Mutating a minibinder against a Pseudomonadota amidohydrolase

The starting design was a 76-residue minibinder that laid a helix and several strands against its target, an amidohydrolase from Pseudomonadota. All structures and binding outcomes here came from computation, and none was measured.

Target sequence: MIGAHLYPHWFDLPPDHAKYYPFYAKCCELGVPIQMQVGQSMVYAKEQPMRSVGRPILLDGIACDFPELKLIGIHVGIPWTDEMIAMAWKHENVFIGSDAHSPKYWPPAFVNYINSYGQDKVLFGTDFPVLGFKRTMDEVLALGLRADPLRKFLRDNALRVYAIK

Starting binder: MKTFEEKAQELFEQFAEEARDWFREKSGNEDLEVTVRPYYFYSLGGLSAIFILSVPDDDDDDDDDDIVMIVHFHFP

Co-folded model of the target and the binder:
């Protein structure tokens, strides 16, 4: 098992709720990173609509309380990408997953972050089958990222964060 | 009804086929070997995984022929 995943929207509890802390402590014990579903939930169930409980700013307390825990805020943190970038910038243990949203719709500040001072912080993803591999790769390559940030984004960051050899 | 594992295997196979097609198209080599390896997560609220894609690097003497792709997916 290479990591853990938490879906706070599914449980209708924000990610900093005390009920999750035993899970975070276990991940620290196991030395595995957590993917955190943050940003808005686009899931709609007419009979049981899902609340968006995961603003990226809520990762701040978790990252302070568990400094050895690697936290990956996924889905670009959209529509609060500025909060997601702020968390990744502030905390050594916070990273960003770039899945679920087509690269051509990423906020310009996020593209600049990948290509500049955030080049060690962002991991490529698709959230397949939400986005297909072909479209996502073609759109990433069209962004015009510099060679070193692009290699980190597509490869090096994930290998380091997940400790894959 | 399909099990959790059977659904995960189907998603892996669909992803692998799409990724293989893309690399073969871009390289112009219909026989390009593309290895796809799944790594699974312990998930609260569904299934999550990453898939690691490996392709031969043409005419490069470095050992950086792997491309790591994070394909996050989940279902309840």
């Amino acid at each position: 098992m290479i990591g853990a995943h938490l879906y706070p929207h599914w449980f209708d509890l924000p990610p900093d709720h005390a009920k999750y802390y035993p899970f975070y402590a276990k991940c620290c014990e196991l030395g595995v990173p957590i993917q955190m579903q943050v940003g808005q939930s686009m899931v709609y169930a007419k009979e049981q609509p899902m609340r968006s409980v995961g603003r990226p700013i809520l990762l701040d307390g978790i990252a302070c309380d568990f400094p050895e825990l690697k936290l990956i805020g996924i889905h670009v943190g959209i529509p609060w990408t500025d909060e997601m970038i702020a968390m990744a910038w502030k905390h050594e243990n916070v990273f960003i997953g770039s899945d679920a949203h087509s690269p051509k719709y990423w906020p310009p500040a996020f593209v600049n972050y990948i290509n500049s001072y955030g080049q060690d912080k962002v991991l490529f993803g698709t959230d397949f089958p939400v986005l297909g591999f072909k479209r996502t790769m073609d759109e990433v390559l069209a962004l015009g990222l510099r060679a070193d940030p692009l290699r980190k984004f597509l490869r090096d960051n994930a290998l380091r964060v997940y400790a894959i050899k | 009804m399909k099990t959790f594992e059977e659904k995960a295997q189907e998603l892996f196979e669909q992803f692998a086929e799409e990724a293989r097609d893309w690399f073969r198209e871009k390289s112009g080599n219909e026989d390009l070997e593309v290895t796809v390896r799944p790594y699974y997560f312990y998930s609260l609220g569904g299934l999550s995984a990453i898939f690691i894609l490996s392709v031969p690097d043409d005419d490069d003497d470095d050992d950086d022929d792997d491309i790591v792709m994070i394909v996050h997916f989940h279902f309840p």

The binder's helix covered target Phe128 and Phe133, with binder Glu25 and Lys26 forming salt bridges to target Lys134 and Asp138. Its second strand made backbone hydrogen bonds with target Gly3, His5 and Tyr7, and its fourth with target Asp127 and Phe128. Each step below mutated the running best and was compared with it.

Step 1, Tyr42Phe + Met69Val, ranked better and became the running best. In the second strand, Phe42 kept the tyrosine's backbone bonds and its packing against target Met1 and Phe23, so the hydroxyl seemed dispensable. In the fourth, Val69 still touched target Phe124 and Phe133 but no longer reached Met137. Valine suits a strand, which may have helped, though neither mutation was tried alone.

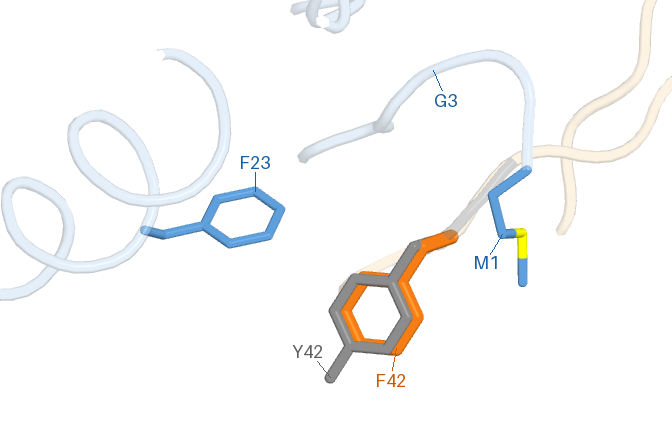
Tyr42Phe beside target Met1, Gly3 and Phe23, with the old side chain in gray, the new in orange and the target in blue. These views use one predicted model apiece and draw its polar contacts as dashes; the text counts only contacts that most of the models share.

Step 2, Ala19Asn, left the binder far less likely to bind, by the model, and was dropped. The alanine had pressed against target Phe133 from the helix, and with asparagine there the binder could not be placed reliably. A larger, polar group probably had no room against that ring.

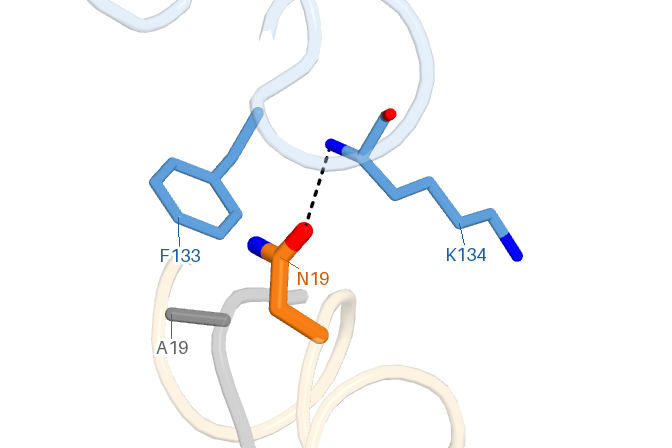
Ala19Asn with target Phe133 and Lys134.

Step 3, Asp64Val + Phe73Ile, ranked about the same and was not kept. Binder Asp64, in an acidic loop, had only grazed target Arg151 and Arg155, while Phe73 in the fourth strand had rested on target Phe128. Neither replacement held a lasting contact, suggesting that the originals contributed little.

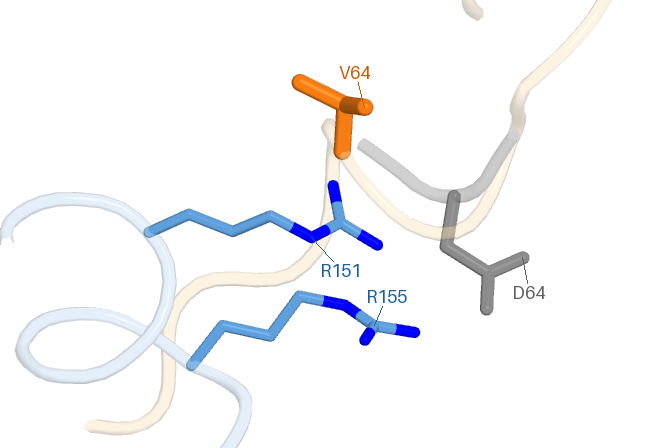
Asp64Val near target Arg151 and Arg155.

Step 4, His72Asp + His74Asn, made no real difference to the ranking and was set aside. In the fourth strand, His72 had hydrogen-bonded to target Gln35 and Asp99. Aspartate lost those bonds and put a negative charge near target Asp99 and Asp127. Meanwhile Asn74 bonded to target Gln37, His75 and Asp127, where histidine had made only glancing contact. The gain may have offset the repulsion.

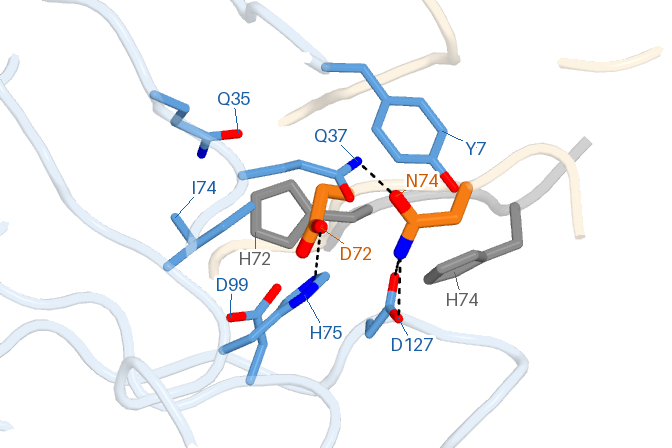
His72Asp + His74Asn among target Gln35, Gln37, His75, Asp99 and Asp127.

Step 5, Ser43Gly + Ile52Tyr, ranked level with the running best, which stayed. Glycine gave up most of the second strand's serine contact with target His5, and the third-strand tyrosine leaned on target Leu159 instead of Ile164. Binder His72 also lost its bond to target Asp99. Trading one hydrophobic neighbor for another was apparently tolerated.

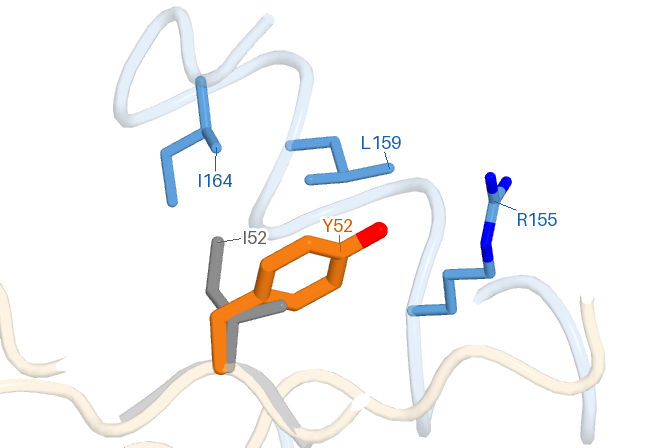
Ile52Tyr with target Arg155, Leu159 and Ile164.

Step 6, Phe23Asn + Leu44Met, ranked worse and was discarded. The binder's Phe23, in the helix, had touched target Phe133, and asparagine did not. Second-strand Met44 still met target Leu6, Phe11 and Phe23 but lost the backbone bond to Tyr7, and binder Trp22 slipped off target Leu141. Either a thinner hydrophobic face or looser strand pairing could have been responsible.

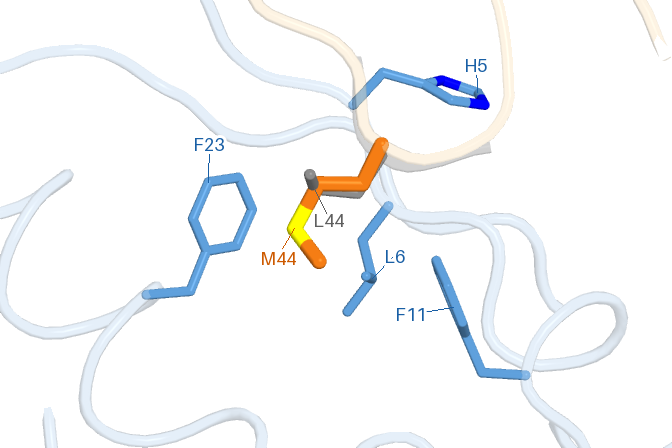
Leu44Met with target His5, Leu6, Phe11 and Phe23.

Step 7, Asp64Thr + Phe73Leu, left the ranking essentially unchanged and was not adopted. Thr64 found no stable partner, Leu73 only brushed target Phe128, and binder Ile70 left target Tyr162. As in step 3, neither the charge nor the ring looked essential.

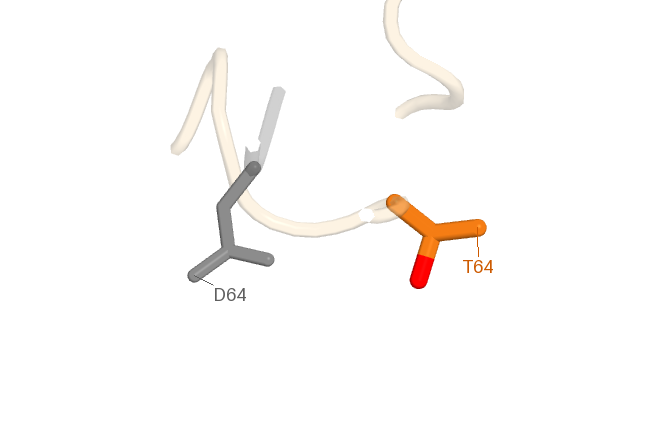
Asp64Thr, with the old binder laid onto the new pose and no target residue close enough to draw.

With step 8, Ile70Met + Val71Ile, the binder was about as likely to bind, by the model, and the running best stood. Position 70 in the fourth strand swung from target Leu123 and Tyr162 toward Gln35, Ile74, Gly97 and Asp99, adding a backbone bond to Asp127. Ile71 sat on target Phe128 as valine had, while binder Tyr40 lost its backbone pairing with target Ile2. The contacts were rearranged without evident benefit.

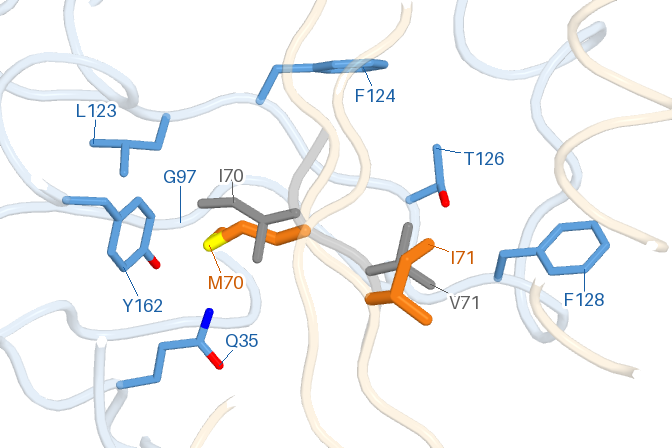
Ile70Met + Val71Ile with target Gln35, Gly97, Leu123, Phe128 and Tyr162.

Step 9, Tyr40Pro, ranked far better and was carried forward. Proline in the first strand gave up the backbone pairing with target Ile2 and hardly touched it. Elsewhere, binder Ile67 reached target Phe133, Val69 reached Gly125, and His72 gained a backbone bond to Thr126, although binder Glu18, Phe23 and Ser48 each lost a contact. The local contacts did not explain so large a gain. Proline may have stiffened the backbone in a shape that seated the fourth strand better.

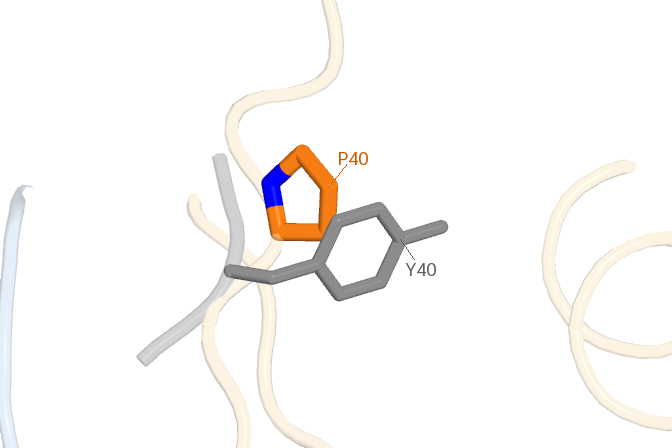
Tyr40Pro, with no target residue near enough to be drawn.

Step 10, Asp66Gln + Phe73Tyr, ranked far worse and was rejected. Gln66 in the loop added a hydrogen bond to target Arg155, but Tyr73 moved from target Phe128 to Pro129, and binder His72 lost its backbone bonds to target Thr126 and Phe128. Since smaller hydrophobic residues had been tolerated at 73, the added hydroxyl may have disturbed the strand, though losing the acid near Arg155 could also have mattered.

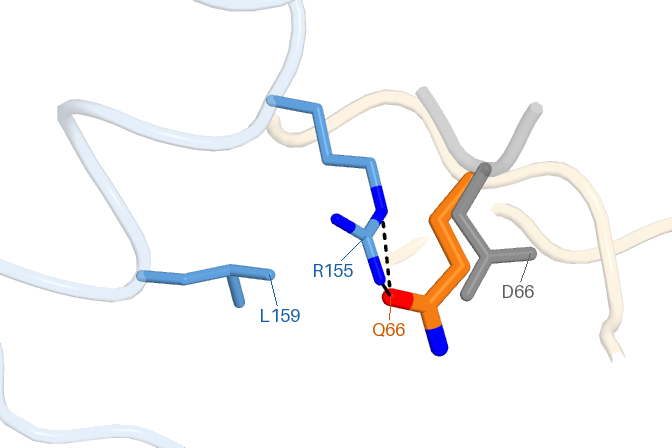
Asp66Gln beside target Arg155 and Leu159.

After step 11, Asp64Met + Val69Phe, the design was much less likely to bind, by the model, so both mutations were dropped. Met64 made no lasting contact, like the earlier replacements there. Phe69 touched target Phe124 and Phe133 in place of valine's Phe124 and Gly125, while binder Val68 lost target Arg155 and His72 lost target Asp99. A rigid ring wedged under the strand was the likelier cause, though it was not isolated.

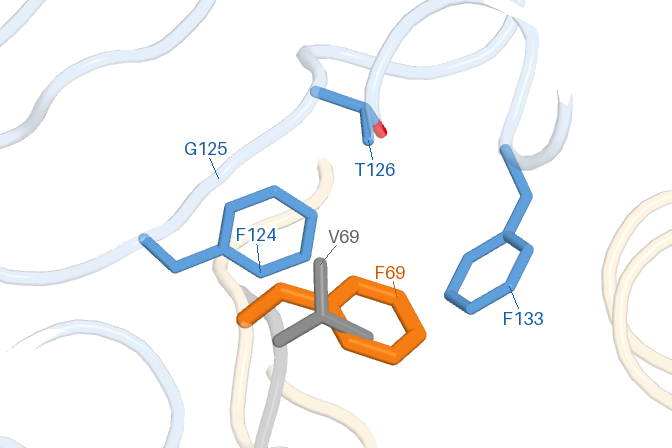
Val69Phe with target Phe124, Gly125, Thr126 and Phe133.

Step 12, Gln14Arg, ranked worse and was not retained. Arginine lay on target Phe128 from the helix, as glutamine had, but gained no salt bridge. Binder Leu11 shifted from target Phe128 to Pro129, and Ile67 and Val69 lost their hold on target Phe133 and Gly125, respectively. The long, charged side chain may have nudged the binder out of place.

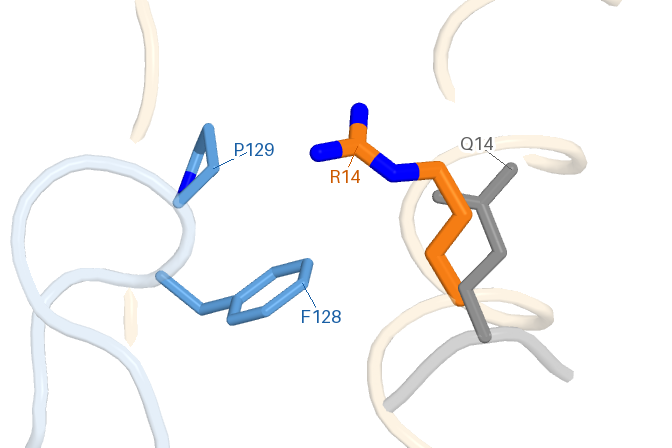
Gln14Arg beside target Phe128 and Pro129.

Step 13, Gln14Arg + Ser48Val, also ranked worse, leaving the running best unchanged. Arg14 again lay on target Phe128. In the third strand, Val48 replaced serine's hydrogen bond to target His5 with simple packing, and binder His72 stopped packing against target Gln35. Arginine alone had already cost ground, so valine's own effect was unclear.

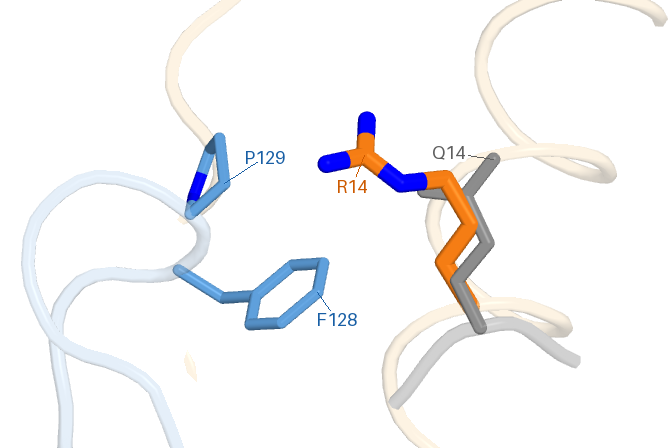
Gln14Arg from this pair of mutations, with target Phe128 and Pro129.

Step 14, Gln14Ala + His72Asn, made the binder more likely to bind, by the model, and became the running best. Ala14 still touched target Phe128, which gained binder Glu18 as a neighbor and lost Val71. Asn72 packed less than histidine but hydrogen-bonded to target Asp99 as well as Gln35, keeping the backbone bonds to Thr126 and Phe128. Unlike aspartate, a neutral amide can donate a bond to an acid. That chemistry and the smaller helix residue were both plausible contributors.

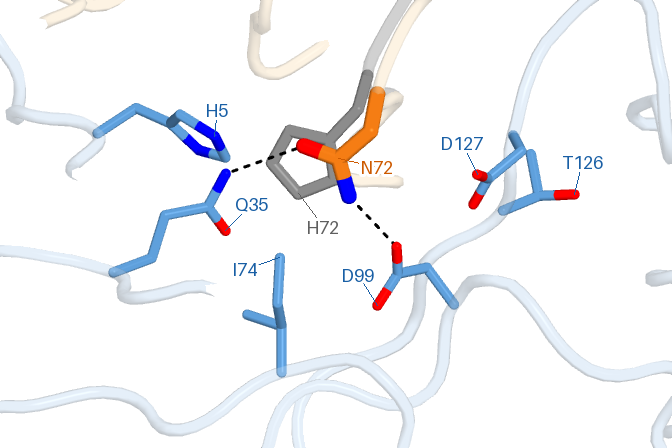
His72Asn with target His5, Gln35, Ile74, Asp99, Thr126 and Asp127.

Step 15, Ile50Phe, ranked far worse and was discarded. The third-strand isoleucine had fitted against target Tyr162 and Ile164. Phenylalanine kept both and added target Ile2, while binder Phe41 lost target His5. The contacts gave no clear reason for the drop, though the ring may have crowded the site.

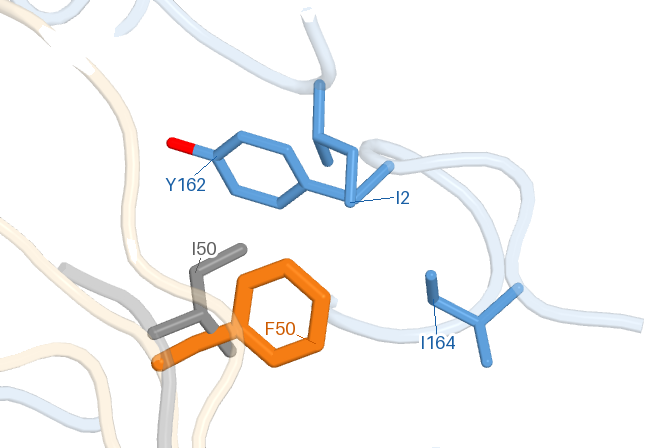
Ile50Phe among target Ile2, Tyr162 and Ile164.

Step 16, Phe41Ile + His74Asn, ranked about the same and was not kept. Ile41, in the loop before the second strand, let go of target Ile2 and Gln35 but retained Gly3, Ala4, His5 and Tyr162. Asn74 preserved histidine's hydrogen bond to target Asp127 and backbone bond to Phe128, so both seemed adequate substitutes.

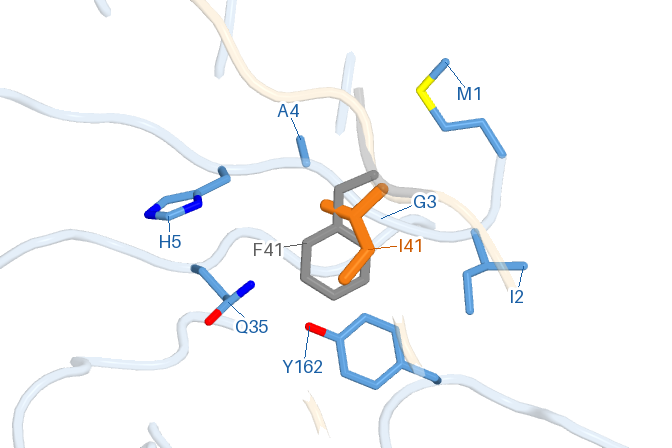
Phe41Ile with target Ile2, Gly3, Ala4, His5, Gln35 and Tyr162.

The overall best was the design from step 14, carrying Gln14Ala + Tyr40Pro + Tyr42Phe + Met69Val + His72Asn. It ranked far better than the start, and its interface was predicted with confidence.

Final binder: MKTFEEKAQELFEAFAEEARDWFREKSGNEDLEVTVRPYPFFSLGGLSAIFILSVPDDDDDDDDDDIVVIVNFHFP

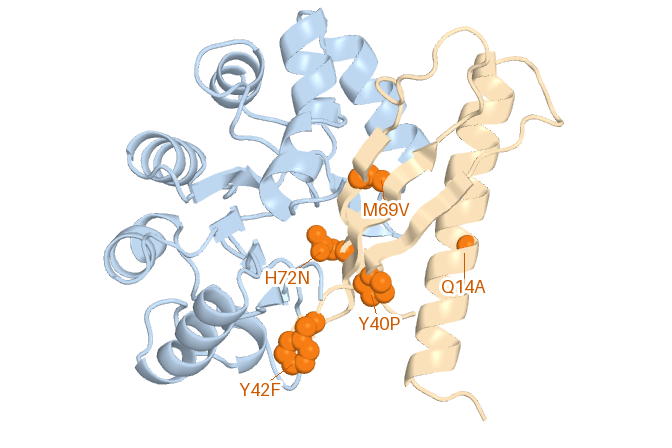
The whole final complex, with the target in pale blue, the binder in pale orange and side chains that differ from the start as orange spheres.

For this target, the predictions favored a binder that paired its backbone along two stretches: binder 42 and 44 with target Gly3, His5 and Tyr7, and binder 70, 72 and 74 with target Phe124, Thr126 and Phe128. They also favored a hydrophobic helix face over target Phe128 and Phe133, built from Leu11, Phe15, Ala19, Trp22 and Phe23, with Glu25 and Lys26 meeting target Lys134 and Asp138. Of the binder positions varied, the best design had alanine at 14 and 19, proline at 40, hydrophobic side chains at 42 and 44, branched aliphatics at 50 and 69, and a neutral hydrogen-bond donor at 72 facing target Gln35 and Asp99. Proline was the clearest single gain. The predictions argued against arginine at 14, asparagine at 19 and phenylalanine at 50, and, less certainly because they came in pairs, against Phe23Asn + Leu44Met, Asp66Gln + Phe73Tyr and phenylalanine at 69.